Client: The target is a DUF982 domain-containing protein from the Rhizobium/Agrobacterium group.

Target sequence: MQIIWDKPVAAGEKLIFGPLEARRFLSEWPGMKGMNFAAADACVLRALDRRSSPDEARELFEIFLATGERTPDTDYKLAG

Starting antibody Fv: VH: QVQLKQSDAELVKPGASVKISCKASGYTLKNFFIHWVKQKPEQGLDWIGYIEFKYGTTKYNEKFKDKVTLTADKSSSTASMHLNSLTSEDSAVYFCKREYGIGDYWGQGTTLTVSS VL: DILMTQSHKFMSTSVGDRVSITCKASQDIGLRLAWYQQKPGRSPKVLIYSAFLRLTGVPDRFTGSGSGTDFTLTISNVQSEDLTDYFCQQGSDILSTFGVGTKLELK

In silico complex, binder last:
């Protein structure tokens, strides 16, 4: 069964509905993969494995989106 | 500010039971997982299991399934590990820990000594 | 269960040297590997996460590398405080498992 968050997370123009979609978004991420990226990626994977709560994964994913490891012109999309 | 404070060292007799507690503070989320780890002197770390605070869901390493029971009290933010039928092989330092992001938060450890 | 093997329980080194500690997983775990340091009487401390990412406050002399099944923690310019225990941990399986550890000691 796919895990779904109570409310989707906006990643630019996309709505991300749960950890599985968040994992896909992170796997396609073209920008810097620093500490916030790593935290979101790790927690999303743990949530899919039922080792962390979906709420923790959502929190860390939102922090990643907000705190600017993306390029200046990204909306989660790579120019290229 | 995330902190895990464990109960004091225990000296117990074989055959007894013991409860080791882990009080969590500094959390803003209502649901998180507490993991438990055993470490004997000069040996590695053995993962015991976890408990999910909000729903009480548990997962155990089969090695410890008959020895350990994990519980959580949401009102006091305290996870507890109950060990039964103690033998000298249970003498170890026991840690609670929580993963968050890429960081780990560990309790200070609780030394259990099982001695006749 | 994913078995984590650290082939050397003890490694001798000198201050100023470069040493590499290895960890092997019994199956492909991608980058889901953490390195811990533990000083006597203390709880373990994560140094490296996701095989290569140093946590804030961890000195640059600690470098993680590898993927899949073979992983390495390299310590350049070893300091006296580095002469302690190092564990790997996989995060790919429900049962998070640890290597048995490698103790760095003075040659």
């Amino acid at each position: 069964m796919q895990i779904i968050w109570d409310k989707p997370v906006a990643a630019g123009e996309k709505l991300i509905f749960g950890p599985l979609e968040a994992r896909r978004f992170l796997s396609e991420w073209p920008g810097m993969k620093g500490m916030n990226f790593a935290a979101a990626d790790a927690c999303v994977l743990r949530a899919l494995d039922r080792r962390s709560s979906p709420d923790e994964a959502r929190e860390l994913f939102e922090i990643f989106l907000a705190t600017g490891e993306r390029t200046p012109d990204t909306d989660y999309k790579l120019a290229g | 500010q995330v902190q895990l404070k464990q109960s004091d060292a225990e000296l117990v007799k074989p055959g007894a039971s013991v409860k080791i507690s882990c009080k969590a503070s500094g959390y803003t989320l209502k649901n998180f997982f507490i993991h438990w780890v055993k470490q004997k002197p000069e040996q590695g770390l053995d993962w015991i299991g976890y408990i999910e605070f909000k729903y009480g869901t548990t997962k155990y390493n089969e090695k410890f399934k008959d020895k350990v029971t994990l519980t959580a009290d949401k009102s006091s933010s305290t996870a507890s590990m109950h060990l039964n039928s103690l033998t000298s092989e249970d003498s170890a330092v026991y840690f609670c820990k929580r993963e968050y992001g890429i960081g780990d938060y560990w309790g200070q450890g609780t030394t259990l000594t099982v001695s006749s | 269960d994913i078995l984590m093997t650290q082939s050397h329980k003890f490694m001798s080194t000198s201050v100023g040297d470069r040493v590499s500690i290895t960890c092997k997983a019994s199956q492909d775990i991608g980058l889901r590997l953490a390195w811990y340091q533990q000083k006597p009487g203390r709880s373990p401390k994560v140094l490296i996460y996701s095989a290569f990412l140093r946590l804030t406050g961890v000195p640059d002399r600690f470098t993680g590398s590898g993927s899949g099944t073979d992983f390495t923690l390299t310590i350049s310019n070893v300091q006296s405080e580095d002469l302690t225990d190092y564990f790997c941990q996989q995060g790919s399986d429900i049962l998070s498992t640890f290597g048995v550890g490698t103790k760095l000691e003075l040659k």

Consultant: All the structures and binding outcomes here come from computation, not measurement.

Client: Numbering each chain sequentially, what does heavy G103L do?

Consultant: Heavy Gly103, in CDR-H3, has no stable contact with the target. The mutant is predicted to bind better and becomes the current lead. Leucine makes no stable contact here either, so contacts don't explain the gain; it may restrict the loop's flexibility.

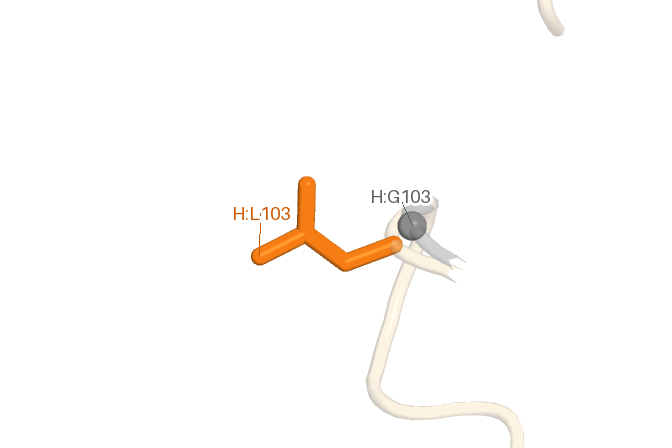
Heavy G103L, with no target residue near enough to draw; close-ups show old side chains in gray, new ones in orange and target residues in blue. Here and below, any dashes link polar atoms that lie close in one sampled model; the text counts only contacts that most of the models share.

Client: What about heavy N31S + light D93S?

Consultant: Heavy Asn31, in CDR-H1, rests against target Ser53 with a backbone hydrogen bond, while light Asp93, in CDR-L3, grazes target Arg51. Predicted affinity is lower. Heavy Ser31 only brushes target Ser53 and Glu56, and light Ser93 still grazes Arg51. The lost Ser53 contact may matter, but the mutations can't be separated.

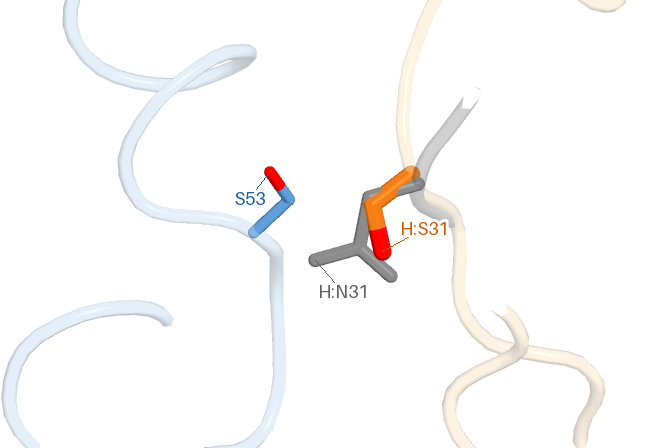
Heavy N31S near target Ser53, with the old binder laid onto the new pose.

Client: And heavy Y100S + light I94D?

Consultant: Heavy Tyr100, in CDR-H3, lies against target Glu56, Glu59 and Leu60 and hydrogen-bonds to Glu59. Light Ile94, in CDR-L3, leans on target Arg51. The pair is predicted to bind far worse, with no reliable pose. Both mutations remove nonpolar surface, and either could be responsible.

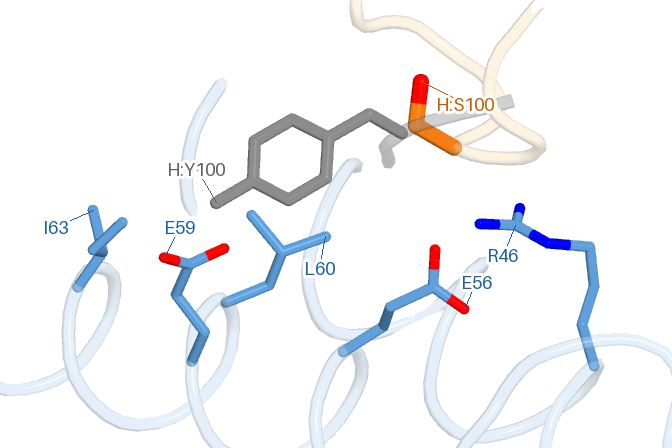
Heavy Y100S with target Arg46, Glu56, Glu59, Leu60 and Ile63.

Client: How does heavy Y100N fare alone?

Consultant: It replaces that same ring on target Glu56, Glu59 and Leu60, and is predicted to bind more weakly. Asparagine keeps only Leu60, and the pose shifts. CDR-H1 gains contacts, but heavy Gly101 loses its backbone hydrogen bond to target Arg46. Asparagine is probably too short to cover this helix face and reach Glu59.

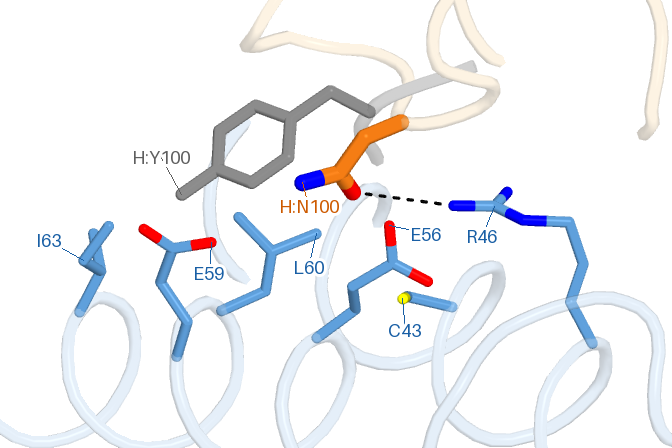
Heavy Y100N with target residues including Arg46, Glu56, Glu59 and Leu60.

Client: What happens with heavy E99G?

Consultant: Heavy Glu99, in CDR-H3, sits against target Arg46 and forms a salt bridge with it. This mutant comes out far behind in the prediction, and no dependable pose emerges. That suggests the charge pair is an anchor, although glycine could also loosen the loop.

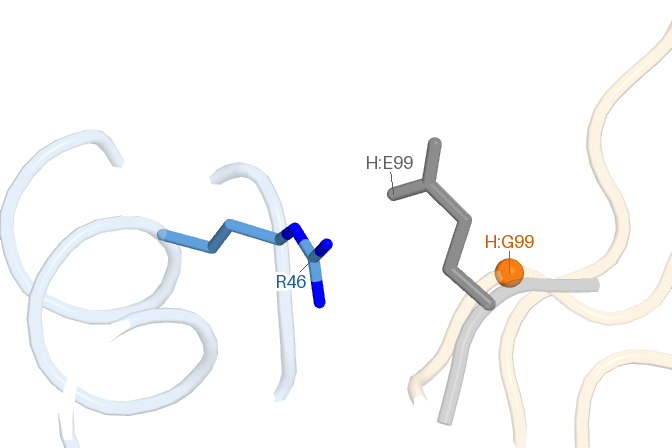
Heavy E99G and target Arg46, with the mutant laid onto the earlier design's pose.

Client: How about heavy N31H + light D93Y?

Consultant: Again, heavy Asn31 contacts target Ser53 and light Asp93 skims target Arg51. The combination is predicted to impair binding. Yet histidine preserves the Ser53 packing and backbone hydrogen bond, light Tyr93 settles against target Asp49, and heavy Tyr27 gains a hydrogen bond to target Glu56. The contacts don't account for this result.

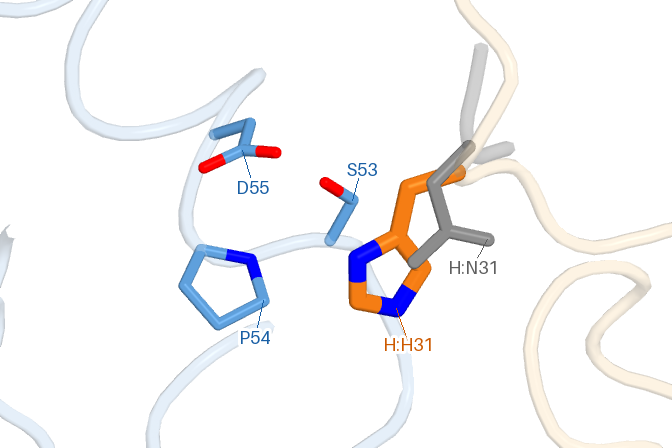
Heavy N31H beside target Ser53, Pro54 and Asp55.

Client: What of heavy Y100R + light Y49R?

Consultant: Heavy Tyr100 covers target Glu56, Glu59 and Leu60. Light Tyr49, a framework residue, touches target Ala42 and hydrogen-bonds to Arg46. Predicted affinity is much lower, without a credible pose. Arginine might seem suited to the glutamates, but two aromatic rings are lost, and light Arg49 could repel target Arg46. Neither mutation can be singled out.

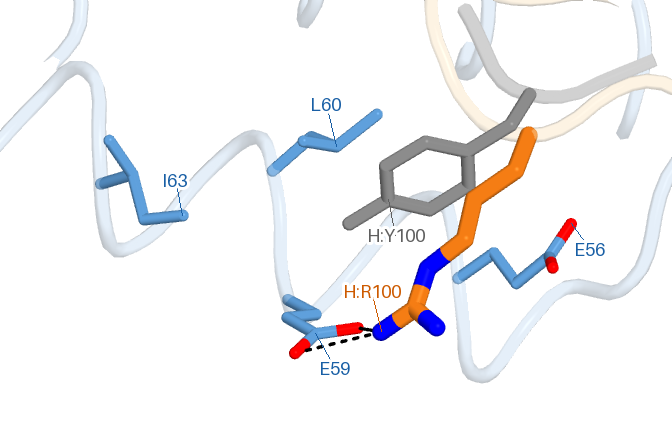
Heavy Y100R with target Glu56, Glu59, Leu60 and Ile63.

Client: And light G91D + light S92Y?

Consultant: Both sit in CDR-L3, where Gly91 just brushes target Arg51 and Ser92 just brushes target Asp49. The mutant is predicted to bind more tightly and becomes the current lead. Light Asp91 forms salt bridges with target Arg46 and Arg51, while light Tyr92 only grazes Asp49 and Arg51. Light Arg32 also trades an unfavorable closeness to target Arg23 for a salt bridge with Asp41, and light Thr56 reaches target Asp75. An acid between two arginines is a plausible explanation, though it isn't tested alone.

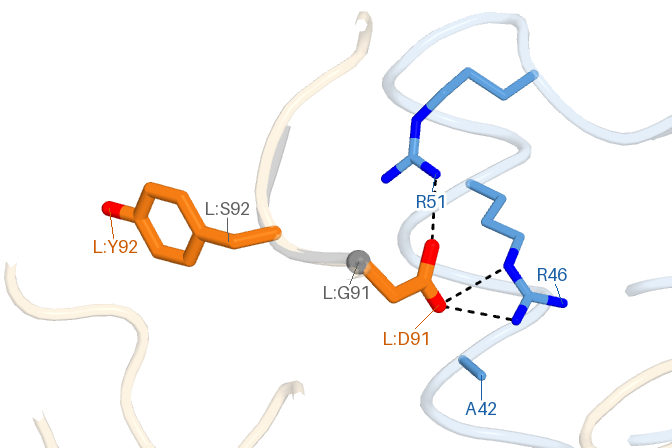
Light G91D + light S92Y with target Ala42, Arg46 and Arg51, the old binder laid onto the new pose.

Client: What does light R32F + light D93R do?

Consultant: Light Arg32, in CDR-L1, has that salt bridge to target Asp41 and lies against Leu45; light Asp93 hardly meets target Arg51. The pair comes out ahead in the prediction and is now the current lead. Light Phe32 packs against Asp41 and Leu45, and light Arg93 skims Asp49 and Arg51. Light Tyr92 and Ile94 gain backbone hydrogen bonds to target Arg51 and Asp49, respectively, while heavy Tyr100 and Leu103 lose theirs to target Tyr76. A ring may suit Leu45 better, or CDR-L3 may seat more snugly; the credit belongs to the pair.

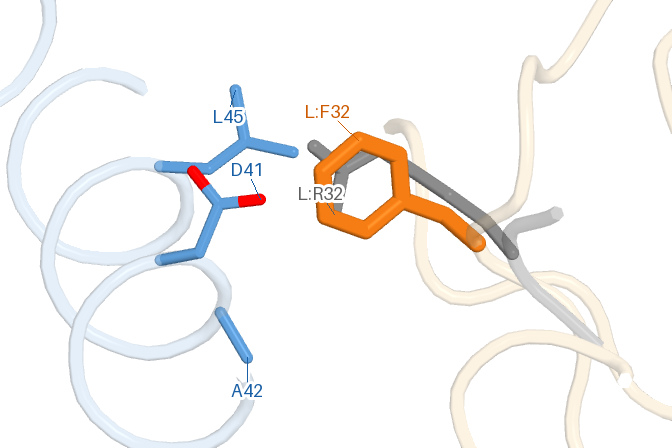
Light R32F against target Asp41, Ala42 and Leu45.

Client: How does heavy I102K fare?

Consultant: Heavy Ile102, in CDR-H3, nestles among target Met35, Ala38, Ala39 and Tyr76, with a backbone hydrogen bond to Tyr76. The mutant is predicted to bind far more weakly and finds no convincing pose. This largely nonpolar patch probably accommodates a charged side chain poorly.

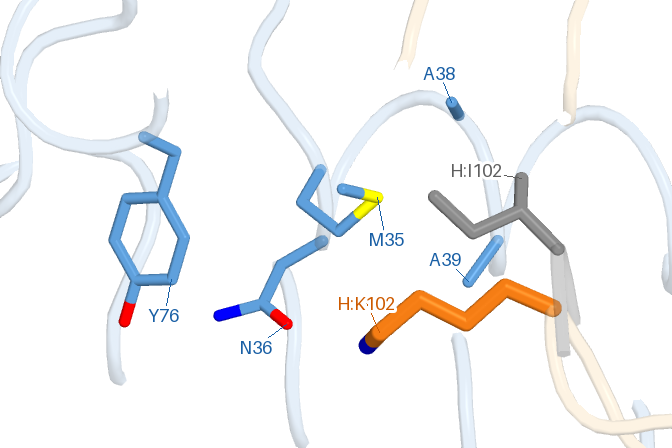
Heavy I102K with target Met35, Asn36, Ala38, Ala39 and Tyr76.

Client: What about heavy E99G + heavy Y100N?

Consultant: Heavy Glu99 pairs with target Arg46. In the current lead, heavy Tyr100 contacts target Tyr76, Lys77 and Leu78 as well as Glu56, Glu59 and Leu60. The double mutation is predicted to impair binding severely, leaving no trustworthy pose. That fits each mutation's earlier result, and the salt bridge and ring are probably both missed.

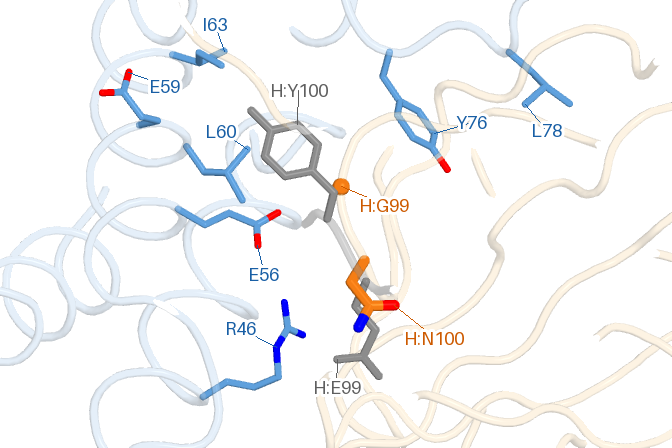
Heavy E99G + heavy Y100N with target residues including Arg46, Glu59, Leu60 and Tyr76.

Client: And heavy I102K + light L53Y?

Consultant: Heavy Ile102 occupies the patch around target Met35 and Tyr76, and light Leu53, in CDR-L2, lightly touches target Gly34, Met35 and Ala38. This mutant is predicted to bind much worse. Heavy Lys102 retains only Met35, and heavy Tyr100 and Leu103 lose their packing with Tyr76. Light Tyr53 hydrogen-bonds to the backbone of target Lys33 and lies along Lys33, Gly34, Met35 and Ala38, apparently without making up for the lysine.

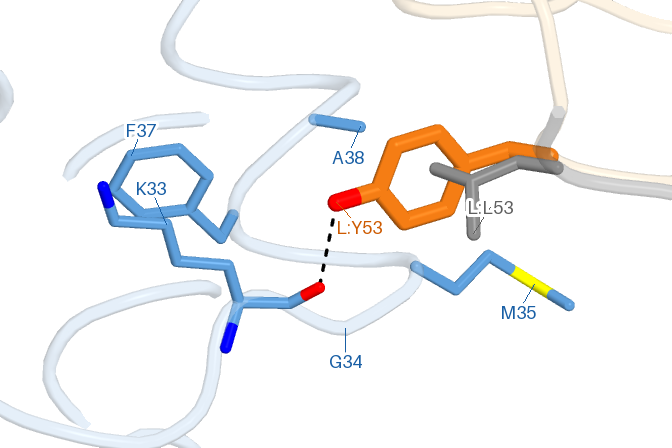
Light L53Y beside target Lys33, Gly34, Met35, Phe37 and Ala38.

Client: What does heavy Y100N alone do to the current lead?

Consultant: Here the tyrosine spans the target helix at Glu56, Glu59 and Leu60 and the tail from Tyr76 to Leu78. Predicted affinity is far lower. Asparagine again holds only Leu60, the pose moves, and heavy Leu103 comes off target Tyr76. The penalty may be larger than before because the ring now has more to hold together.

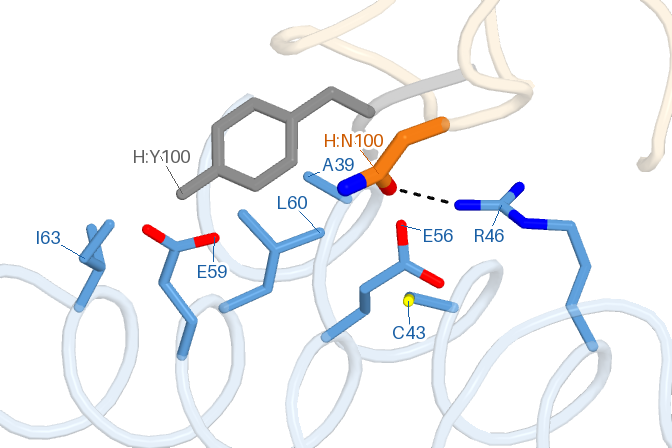
Heavy Y100N with target residues including Arg46, Glu56, Glu59 and Leu60.

Client: How about light L95P?

Consultant: Light Leu95, in CDR-L3, makes no lasting contact with the target. The mutant comes out behind in the prediction. Proline makes none either, and the shifts elsewhere are mixed: heavy Asn31 loses its packing with target Ser53, while heavy Tyr50 reaches target Arg50 and light Leu53 reaches target Met35. The contacts give no clear reason, though proline might reshape the loop.

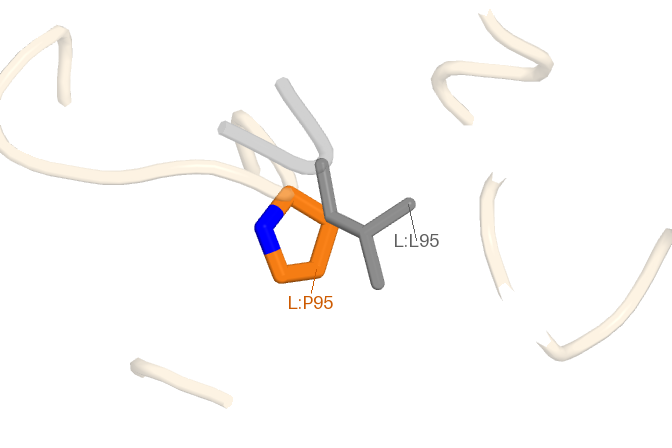
Light L95P, with no target residue near enough to draw.

Client: And heavy Y105L?

Consultant: Heavy Tyr105, at the end of CDR-H3, only brushes target Leu78. The mutation is predicted to impair binding. Leucine has no stable target contact, although heavy Tyr50 gains one with target Arg50. So faint a lost contact explains little; the ring may help support the loop.

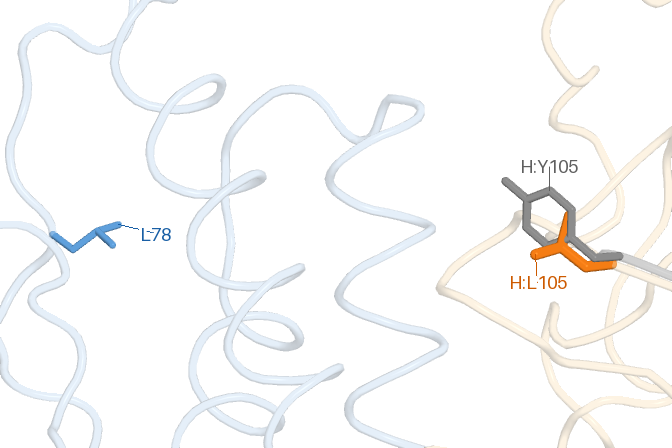
Heavy Y105L near target Leu78.

Client: What happens with heavy Y100N + light L53Y?

Consultant: Heavy Tyr100 links the target's Glu59 helix to its tail, and light Leu53 skims target Gly34, Met35 and Ala38. The pair comes out far behind in the prediction. Heavy Asn100 merely grazes target Arg46, the pose shifts, and heavy Gly101, Ile102 and Leu103 each lose a contact. Light Tyr53 again bonds to the target's Lys33 backbone. Losing Tyr100 is the likely cause, so the value of L53Y by itself remains unknown.

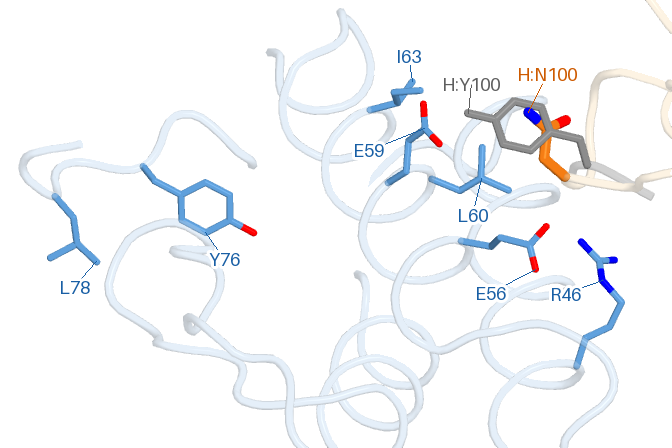
Heavy Y100N with target residues including Arg46, Glu59, Leu60, Tyr76 and Leu78.

Client: Which design is best overall?

Consultant: The current lead, carrying heavy G103L + light R32F + light G91D + light S92Y + light D93R. It is predicted to bind far better than the starting antibody, with moderate confidence in the modelled interface.

Its sequence: VH: QVQLKQSDAELVKPGASVKISCKASGYTLKNFFIHWVKQKPEQGLDWIGYIEFKYGTTKYNEKFKDKVTLTADKSSSTASMHLNSLTSEDSAVYFCKREYGILDYWGQGTTLTVSS VL: DILMTQSHKFMSTSVGDRVSITCKASQDIGLFLAWYQQKPGRSPKVLIYSAFLRLTGVPDRFTGSGSGTDFTLTISNVQSEDLTDYFCQQDYRILSTFGVGTKLELK

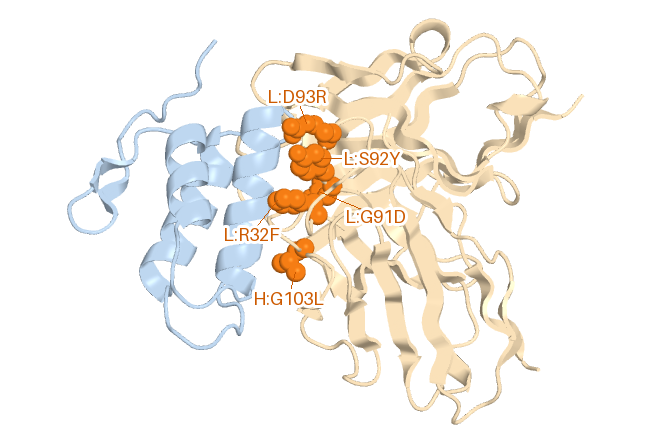
The whole final complex, with the target pale blue, the binder pale orange and side chains that differ from the start as orange spheres.

Client: So what does this target want from a binder?

Consultant: The predictions favor acids facing its arginines: heavy Glu99 at target Arg46, and light Asp91 between Arg46 and Arg51. They favor a large aromatic at heavy 100, where tyrosine covers target Leu60, hydrogen-bonds to Glu59 and reaches the tail. They also favor nonpolar side chains nearby, with heavy Ile102 in the target's Met35, Ala38 and Ala39 patch and heavy Leu103, which ends up against target Tyr76.

Around that core, heavy Arg98 pairs with target Glu56, heavy Phe33 and Tyr50 line the target loop around Arg51, and the CDR-L3 backbone bonds to target Asp49 and Arg51. Light Phe32 suits target Leu45 in the model, though it, like light Asp91, is favored only as part of a pair.

The predictions argue against shrinking heavy Tyr100, removing the acid at heavy 99 or putting lysine at heavy 102, and new contacts at the edge don't offset such losses. They also favor keeping light Leu95 and heavy Tyr105, even though these make little or no contact with the target.